# Minibinder variants against an HTH family transcriptional regulator

The target is an HTH family transcriptional regulator protein, and its sequence is: MSAKKSFRPKILQTIRQANDNGDAAAAFYEDRRKWAEYLVAMPGLSDRAFRVGYWLSRRMNGDDKCCWYSVPGIAERMGKSERSIRYGIAELRERNVLIVIEEKGKQNCYFLHAPFM

The binder is a 90-residue minibinder, and the starting design reads: NVLLFILQLVNKIKRKLEPKTEEDIKLQMMVFNLYGFVILSIAKNIEKPDKELTREVFEESKKVYELYVKLKGKDEEIEKIYEKAKKAVQ

The predicted pose of the binder on its target:
Amino acid sequence: MSAKKSFRPKILQTIRQANDNGDAAAAFYEDRRKWAEYLVAMPGLSDRAFRVGYWLSRRMNGDDKCCWYSVPGIAERMGKSERSIRYGIAELRERNVLIVIEEKGKQNCYFLHAPFM
Amino acid sequence: NVLLFILQLVNKIKRKLEPKTEEDIKLQMMVFNLYGFVILSIAKNIEKPDKELTREVFEESKKVYELYVKLKGKDEEIEKIYEKAKKAVQ
């Protein structure tokens, strides 16, 4: 139980330690902007997948470079069905633009993924 | 911590890449794949430590590092990070 509760803090600790170069946060925000443009230009990406990806990207910051949300939580906040959110996330994973960490009984963790990031 | 050093390595190489040639693009794609691999591996090792997985991630980082040096030459900062990862994996 307690070891499972510490998964998120340990991931964050590792990410922050890797990014402690002082200017890493500013670079992330520029990369986040480029990531959105990369998706806009991606042939065949559905509007649903783009909207889900964009929504998630705006909840990430330069220190963590990730965010945590459950599929039900995303669905509620976007006013979409859970199925629609799952399809969008699956499309982003298939296109290799989103890394998703899934743990039973916990919110998913999301990272942006692109060649320039 | 091997995976920490590899993530630092990936982050440093990404900031220095300006891909123009086909070989630069190959390196960029290798770094891209390594980033995903290291993030997923960090998460898995927090759940249950896995030395074999960690060694696999390191071997991919070695391929990335060697190609970087071939294309861009040695970089003191990147070399320091790579050597930390190499020592820690032993």

Everything said here about structure or binding comes from computational prediction; none of it was measured in a lab.

## Helix 2 along the target's strands

The first variant was G36→R/A43→Q, made on the starting design, which was the incumbent at that point. Both positions are on the binder's helix 2. G36 had only a marginal contact with the target's I99 and H113, while A43 sat against I101 on a target strand. What G36→R/A43→Q does to binding, according to the prediction, is strengthen it, by a clear margin, so the pair became the new incumbent. R36 now lay properly against I99 and H113, and Q43 kept the contact with I101. A likely reason is simply reach, since both new side chains are longer than the ones they replaced. The two changes came together, so neither can be given the credit alone.

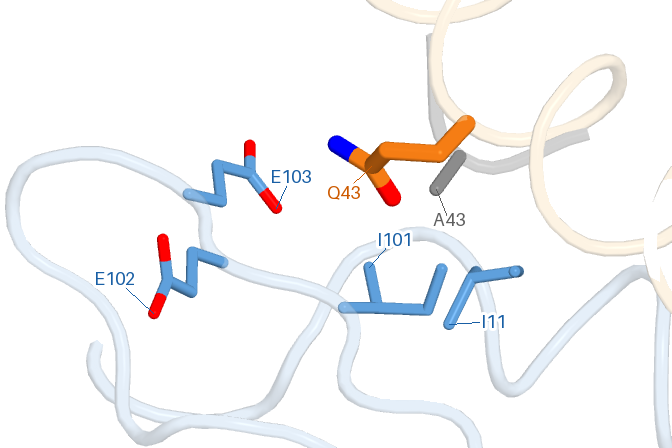
Close-up of A43→Q beside the target's I11, I101, E102 and E103, with the old side chain in gray, the new one in orange and the target's residues in blue. In every panel, a dashed line is a polar contact in that particular model; some don't hold up in repeat predictions, and the text doesn't count them.

Next came Y35→W, one residue before the new arginine. In the incumbent, Y35 rested on the target's I99 and H113. For Y35→W, predicted binding to the target was far lower, and the incumbent stayed. W35 still touched I99 and H113 and added F111, so the contact list doesn't account for the drop. Tryptophan is bulkier than tyrosine and lacks its hydroxyl, and either difference could have mattered.

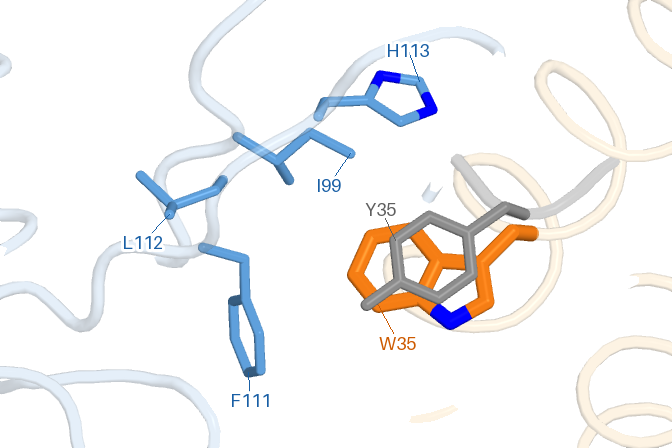
Close-up of Y35→W with the target's I99, F111, L112 and H113.

Q43→E then revisited one of the residues introduced in the first variant. Q43 was in contact with the target's I101, with the acidic E102 and E103 next along the chain. Our model suggests that Q43→E strongly hinders recognition of the target, so glutamine was kept. E43 held on to I101 but ended up close to E103, which carries the same negative charge. Repulsion between the two is the probable cause, and new contacts elsewhere, including a salt bridge from the binder's K12 to the target's D20, didn't make up for it.

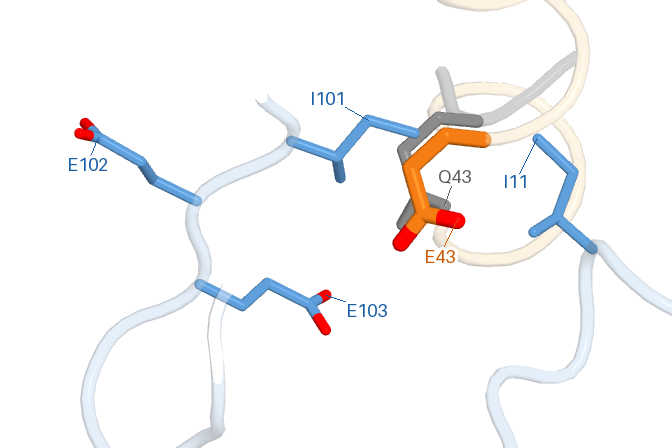
Close-up of Q43→E with the target's I11, I101, E102 and E103.

I39→T changed a residue in the middle of helix 2. I39 was nestled against the target's I101 and F111, both hydrophobic strand residues. Carrying I39→T, the binder is probably a much weaker binder than the incumbent, and the change was dropped. The model couldn't place T39 with any confidence, so there are no new contacts to read. Threonine is smaller and more polar than isoleucine, which would be expected to cost hydrophobic contact here.

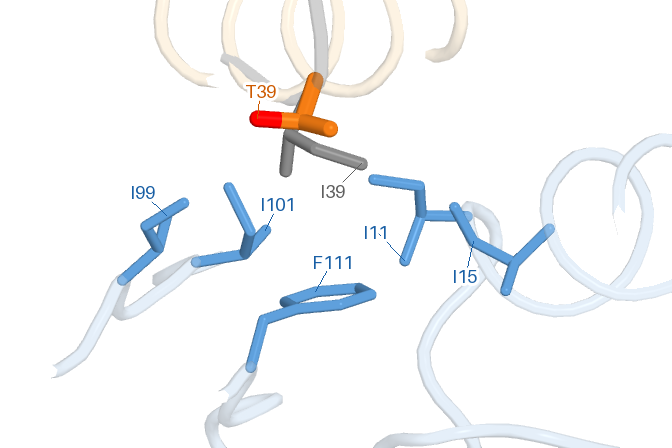
Close-up of I39→T, laid onto the earlier design's pose, with the target's I11, I15, I99, I101 and F111.

## The C-terminal tail and the target's first helix

K14→M/Q28→W changed one residue on each binder helix. K14, on helix 1, lay along the target's M117, and Q28, on helix 2, touched P115; both target residues belong to the C-terminal tail. What K14→M/Q28→W does to binding, by prediction, is weaken it severely, so neither change was kept. Neither new side chain was placed reliably, so the structure gives no explanation, and the pair doesn't show which change did the harm.

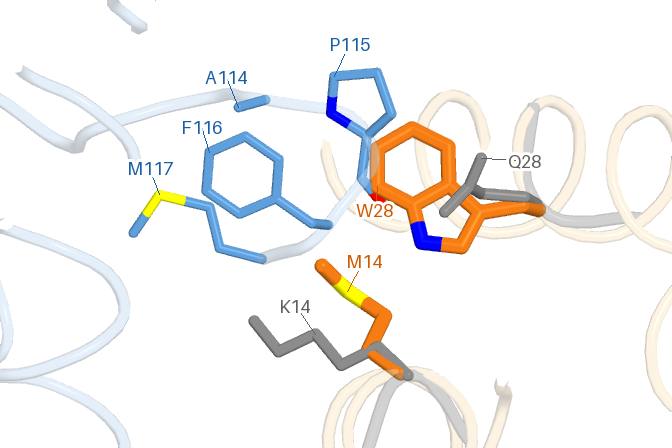
Close-up of Q28→W and K14→M, laid onto the earlier design's pose, with the target's A114, P115, F116 and M117.

I42→F/I46→Q moved to the part of helix 2 that faces the target's first helix. I42 was in contact with I11 and T14 there, and I46 with K10 and I11. For I42→F/I46→Q, predicted binding was far lower, and the incumbent remained in place. F42 kept both of its predecessor's contacts, whereas Q46 kept K10 but lost I11. Swapping a greasy side chain for a polar one beside I11 may be part of the problem, though the phenylalanine can't be cleared, because the two were never tried apart.

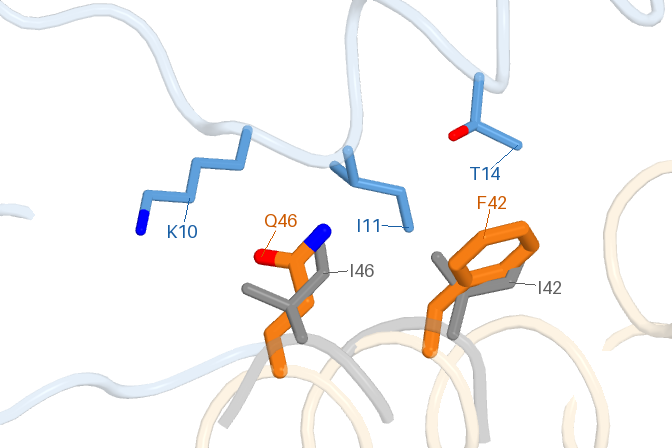
Close-up of I42→F and I46→Q with the target's K10, I11 and T14.

I39→W returned to the isoleucine that sat against the target's I101 and F111, this time with a much larger side chain. Our model suggests that I39→W badly hinders recognition of the target, and isoleucine stayed. W39 had no trustworthy placement. The indole may be too big for the space isoleucine filled, but that is an inference from size alone.

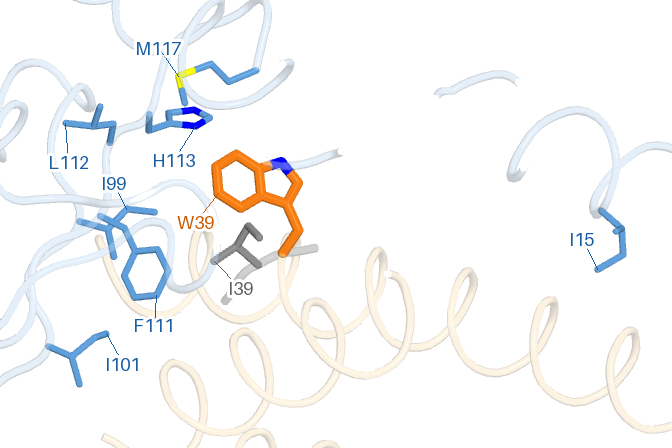
Close-up of I39→W with the target's I15, I99, I101, F111, L112, H113 and M117.

K14→L took up the helix 1 lysine on its own. In the incumbent, that lysine still lay along the target's M117. Carrying K14→L, the binder is probably a stronger binder than the incumbent, by a clear margin, and this variant took over as the incumbent. L14 kept the contact with M117, and a nonpolar side chain is a natural partner for methionine. Nearby, the binder's L7 gained contact with I15, N11 formed a side-chain H-bond to the backbone of A18, and L40 touched I99. The result also shows that lysine isn't required at position 14, although it doesn't settle how methionine would do there by itself.

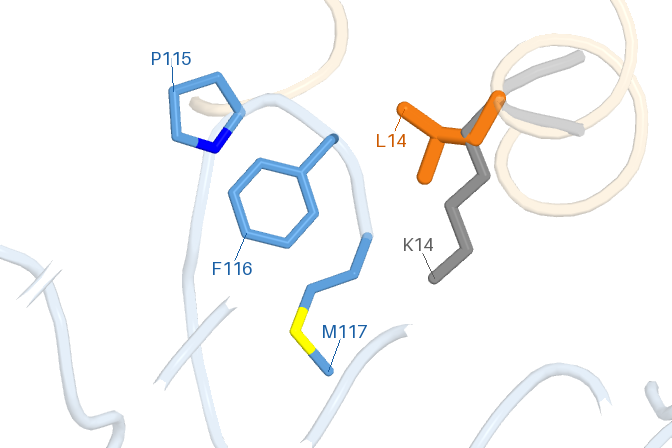
Close-up of K14→L with the target's P115, F116 and M117.

## Helix 1 and the aromatic on helix 2

L7→Q tested one of the helix 1 residues facing the target's first helix. L7 was tucked against I15 and A18. What L7→Q does to binding, by prediction, is weaken it greatly, so leucine was retained. Q7 couldn't be placed with confidence. The likely cost is a polar amide where a hydrophobic side chain had met two nonpolar target residues.

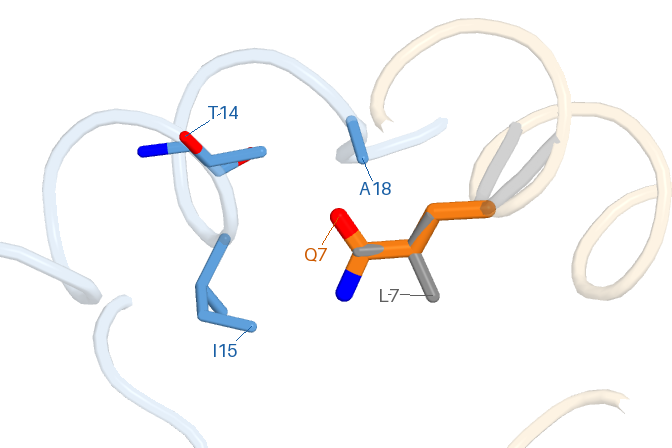
Close-up of L7→Q, laid onto the earlier design's pose, with the target's T14, I15 and A18.

R15→K/Q28→I paired a helix 1 change with another try at position 28. R15 formed a salt bridge with the target's D31, and Q28 was still in contact with P115. For R15→K/Q28→I, predicted binding was far lower, and the incumbent was unchanged. Neither K15 nor I28 was placed reliably. Lysine keeps arginine's positive charge, so charge alone doesn't explain the loss, and the pair leaves open which change was responsible.

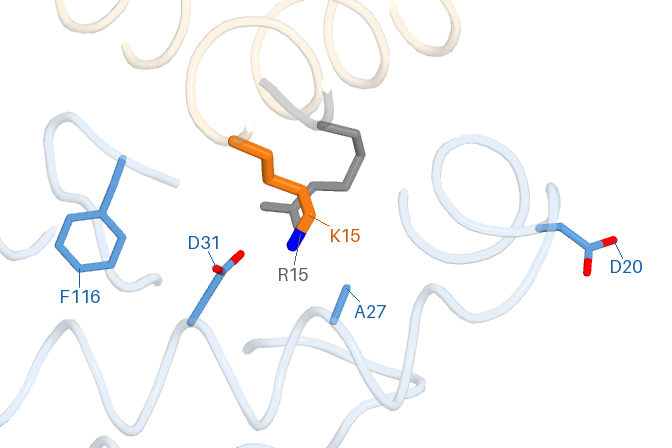
Close-up of R15→K with the target's D20, A27, D31 and F116.

Y35→F went back to the tyrosine that rested on the target's I99 and H113, and removed just its hydroxyl. Our model suggests that Y35→F strongly hinders recognition of the target, so tyrosine stayed. F35 touched the same two residues, which means its own contacts don't explain the result. Further away, the binder's L7 lost I15, R15 lost its salt bridge with D31, and N11 switched its H-bond from A18 to N19. Tryptophan had also failed here, and neither replacement has tyrosine's hydroxyl, so that group may matter even though no H-bond from it was seen.

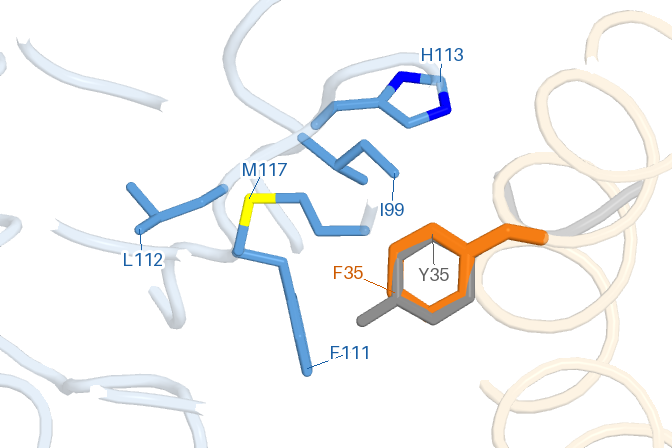
Close-up of Y35→F with the target's I99, F111, L112, H113 and M117.

## The tail contact and the ends of the interface

F32→W changed the helix 2 aromatic that met the target's N96, H113, A114 and P115. The backbone of F32 also formed an H-bond to H113. Carrying F32→W, the binder is probably a much weaker binder than the incumbent, and phenylalanine was kept. On paper W32 lost nothing: it held all four contacts and the backbone H-bond, and added an H-bond to H113. The contacts therefore don't explain the drop, though the extra bulk of tryptophan may carry a cost they don't show.

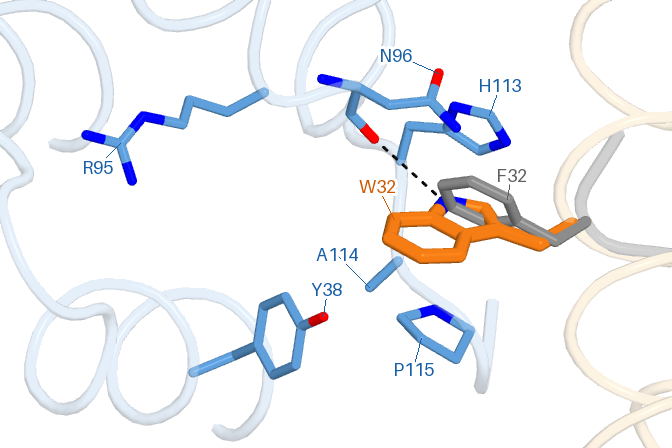
Close-up of F32→W with the target's Y38, R95, N96, H113, A114 and P115.

N11→D/E47→K put an acid on helix 1 and a base on helix 2. The side chain of N11 formed an H-bond to the backbone of the target's A18, and E47 sat near E103, a residue of like charge. What N11→D/E47→K does to binding, by prediction, is weaken it severely, so both original residues stayed. Neither new side chain had a dependable position. Taking away the negative charge near E103 might have been expected to help, but if it did, the gain was outweighed. Losing the asparagine's amide is a plausible culprit, not an isolated one.

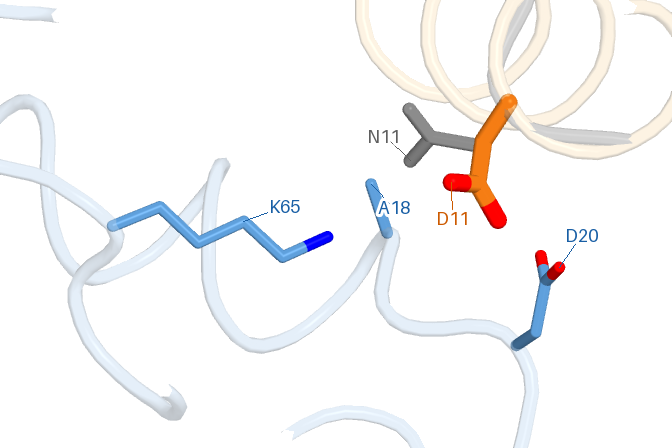
Close-up of N11→D, laid onto the earlier design's pose, with the target's A18, D20 and K65.

Q28→F tried position 28 with no other change. As before, Q28 was in contact with the target's P115. For Q28→F, predicted binding was far lower, and glutamine stayed. F28 couldn't be placed with confidence, so the structure doesn't say why. This variant does show that a hydrophobic replacement here can be costly by itself, and the loss of glutamine's polar group is one possible reason.

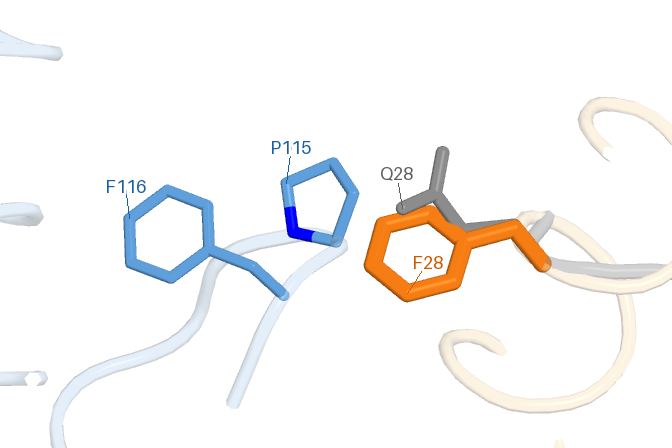
Close-up of Q28→F, laid onto the earlier design's pose, with the target's P115 and F116.

F32→Y/I39→L combined two conservative-looking changes on helix 2. F32 had the four contacts and backbone H-bond described above, and I39 lay against the target's F111. Our model suggests that F32→Y/I39→L strongly hinders recognition of the target, and the incumbent held. Y32 kept the backbone H-bond to H113 but swapped its other contacts for M117, while L39 touched both I99 and F111. The binder's L14 and Q28 also lost their contacts with the tail. That loss of tail contact is the likeliest explanation, although the two changes weren't separated.

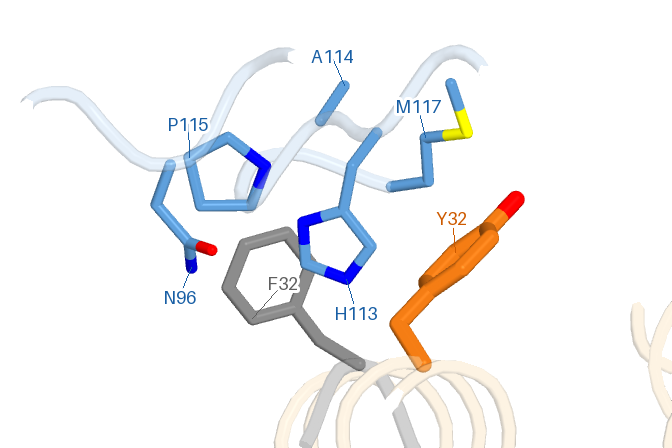
Close-up of F32→Y with the target's N96, H113, A114, P115 and M117.

L14→D put an acid where the incumbent's leucine met the target's M117. Carrying L14→D, the binder is probably a much weaker binder than the incumbent, so leucine stayed. D14 still touched M117 but came close to D31, another negative charge. Charge repulsion, along with the loss of a nonpolar side chain beside methionine, probably accounts for it. The binder's R15 also lost its salt bridge with D31.

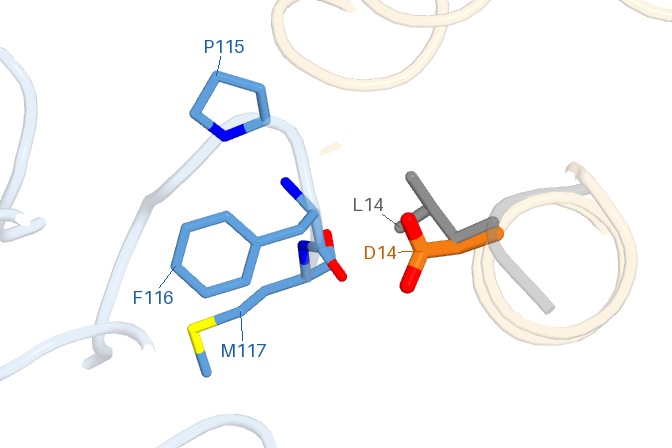
Close-up of L14→D with the target's P115, F116 and M117.

L4→K/L14→E changed two helix 1 leucines. L4 was in contact with the target's T14, Q17 and A18, and L14 with M117. What L4→K/L14→E does to binding, by prediction, is weaken it severely, and neither change was kept. K4 kept Q17 and A18 but lost T14. E14 still touched M117 and formed a side-chain H-bond to its backbone, yet it too sat near the like-charged D31. That repulsion is a reasonable suspect, but the share due to K4 is unknown.

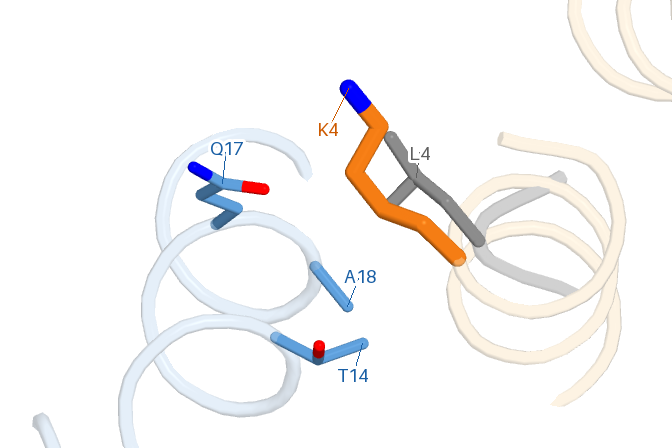
Close-up of L4→K with the target's T14, Q17 and A18.

## The best design and what this target wants

The overall best was the K14→L variant, which also carries G36→R and A43→Q. Its predicted binding is far better than the starting design's. The sequence is: NVLLFILQLVNKILRKLEPKTEEDIKLQMMVFNLYRFVILSIQKNIEKPDKELTREVFEESKKVYELYVKLKGKDEEIEKIYEKAKKAVQ

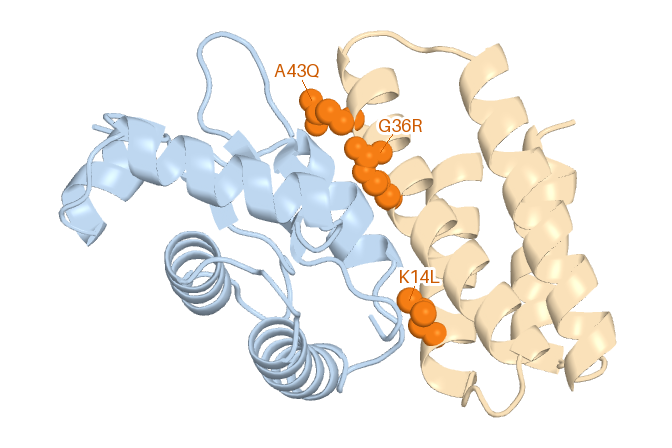
The whole final complex, with the target in pale blue, the binder in pale orange and the side chains that differ from the start as orange spheres.

The predictions favor a hydrophobic core built from both binder helices. On helix 1, L4 and L7 meet the target's first helix. Position 7 wants a nonpolar side chain, since glutamine alone was costly there; leucine at position 4 is the safer choice, though lysine was only tried alongside another change. On helix 2, I39 faces the target's strands and should stay isoleucine: threonine and tryptophan each failed alone, and leucine failed in a pair. I42 and I46 cover I11 and are best left alone, with the doubt that they were only changed together.

The aromatic positions look exacting. Y35 tolerated neither tryptophan nor phenylalanine, and F32 didn't tolerate tryptophan, even where the contacts survived. Tyrosine at 32 also did badly, but only in combination.

Toward the target's tail, position 14 favors leucine against M117, and an acid there should be avoided because D31 is close. Position 28 favors glutamine, and large hydrophobic side chains there look like a poor bet.

Charge matters most around E102 and E103, where position 43 favors a neutral glutamine over glutamate. Arginine at 36 is worth keeping, though its own contribution was never isolated. The same caution covers R15, N11 and E47: the predictions favor leaving them as they are, but each was only changed together with another residue.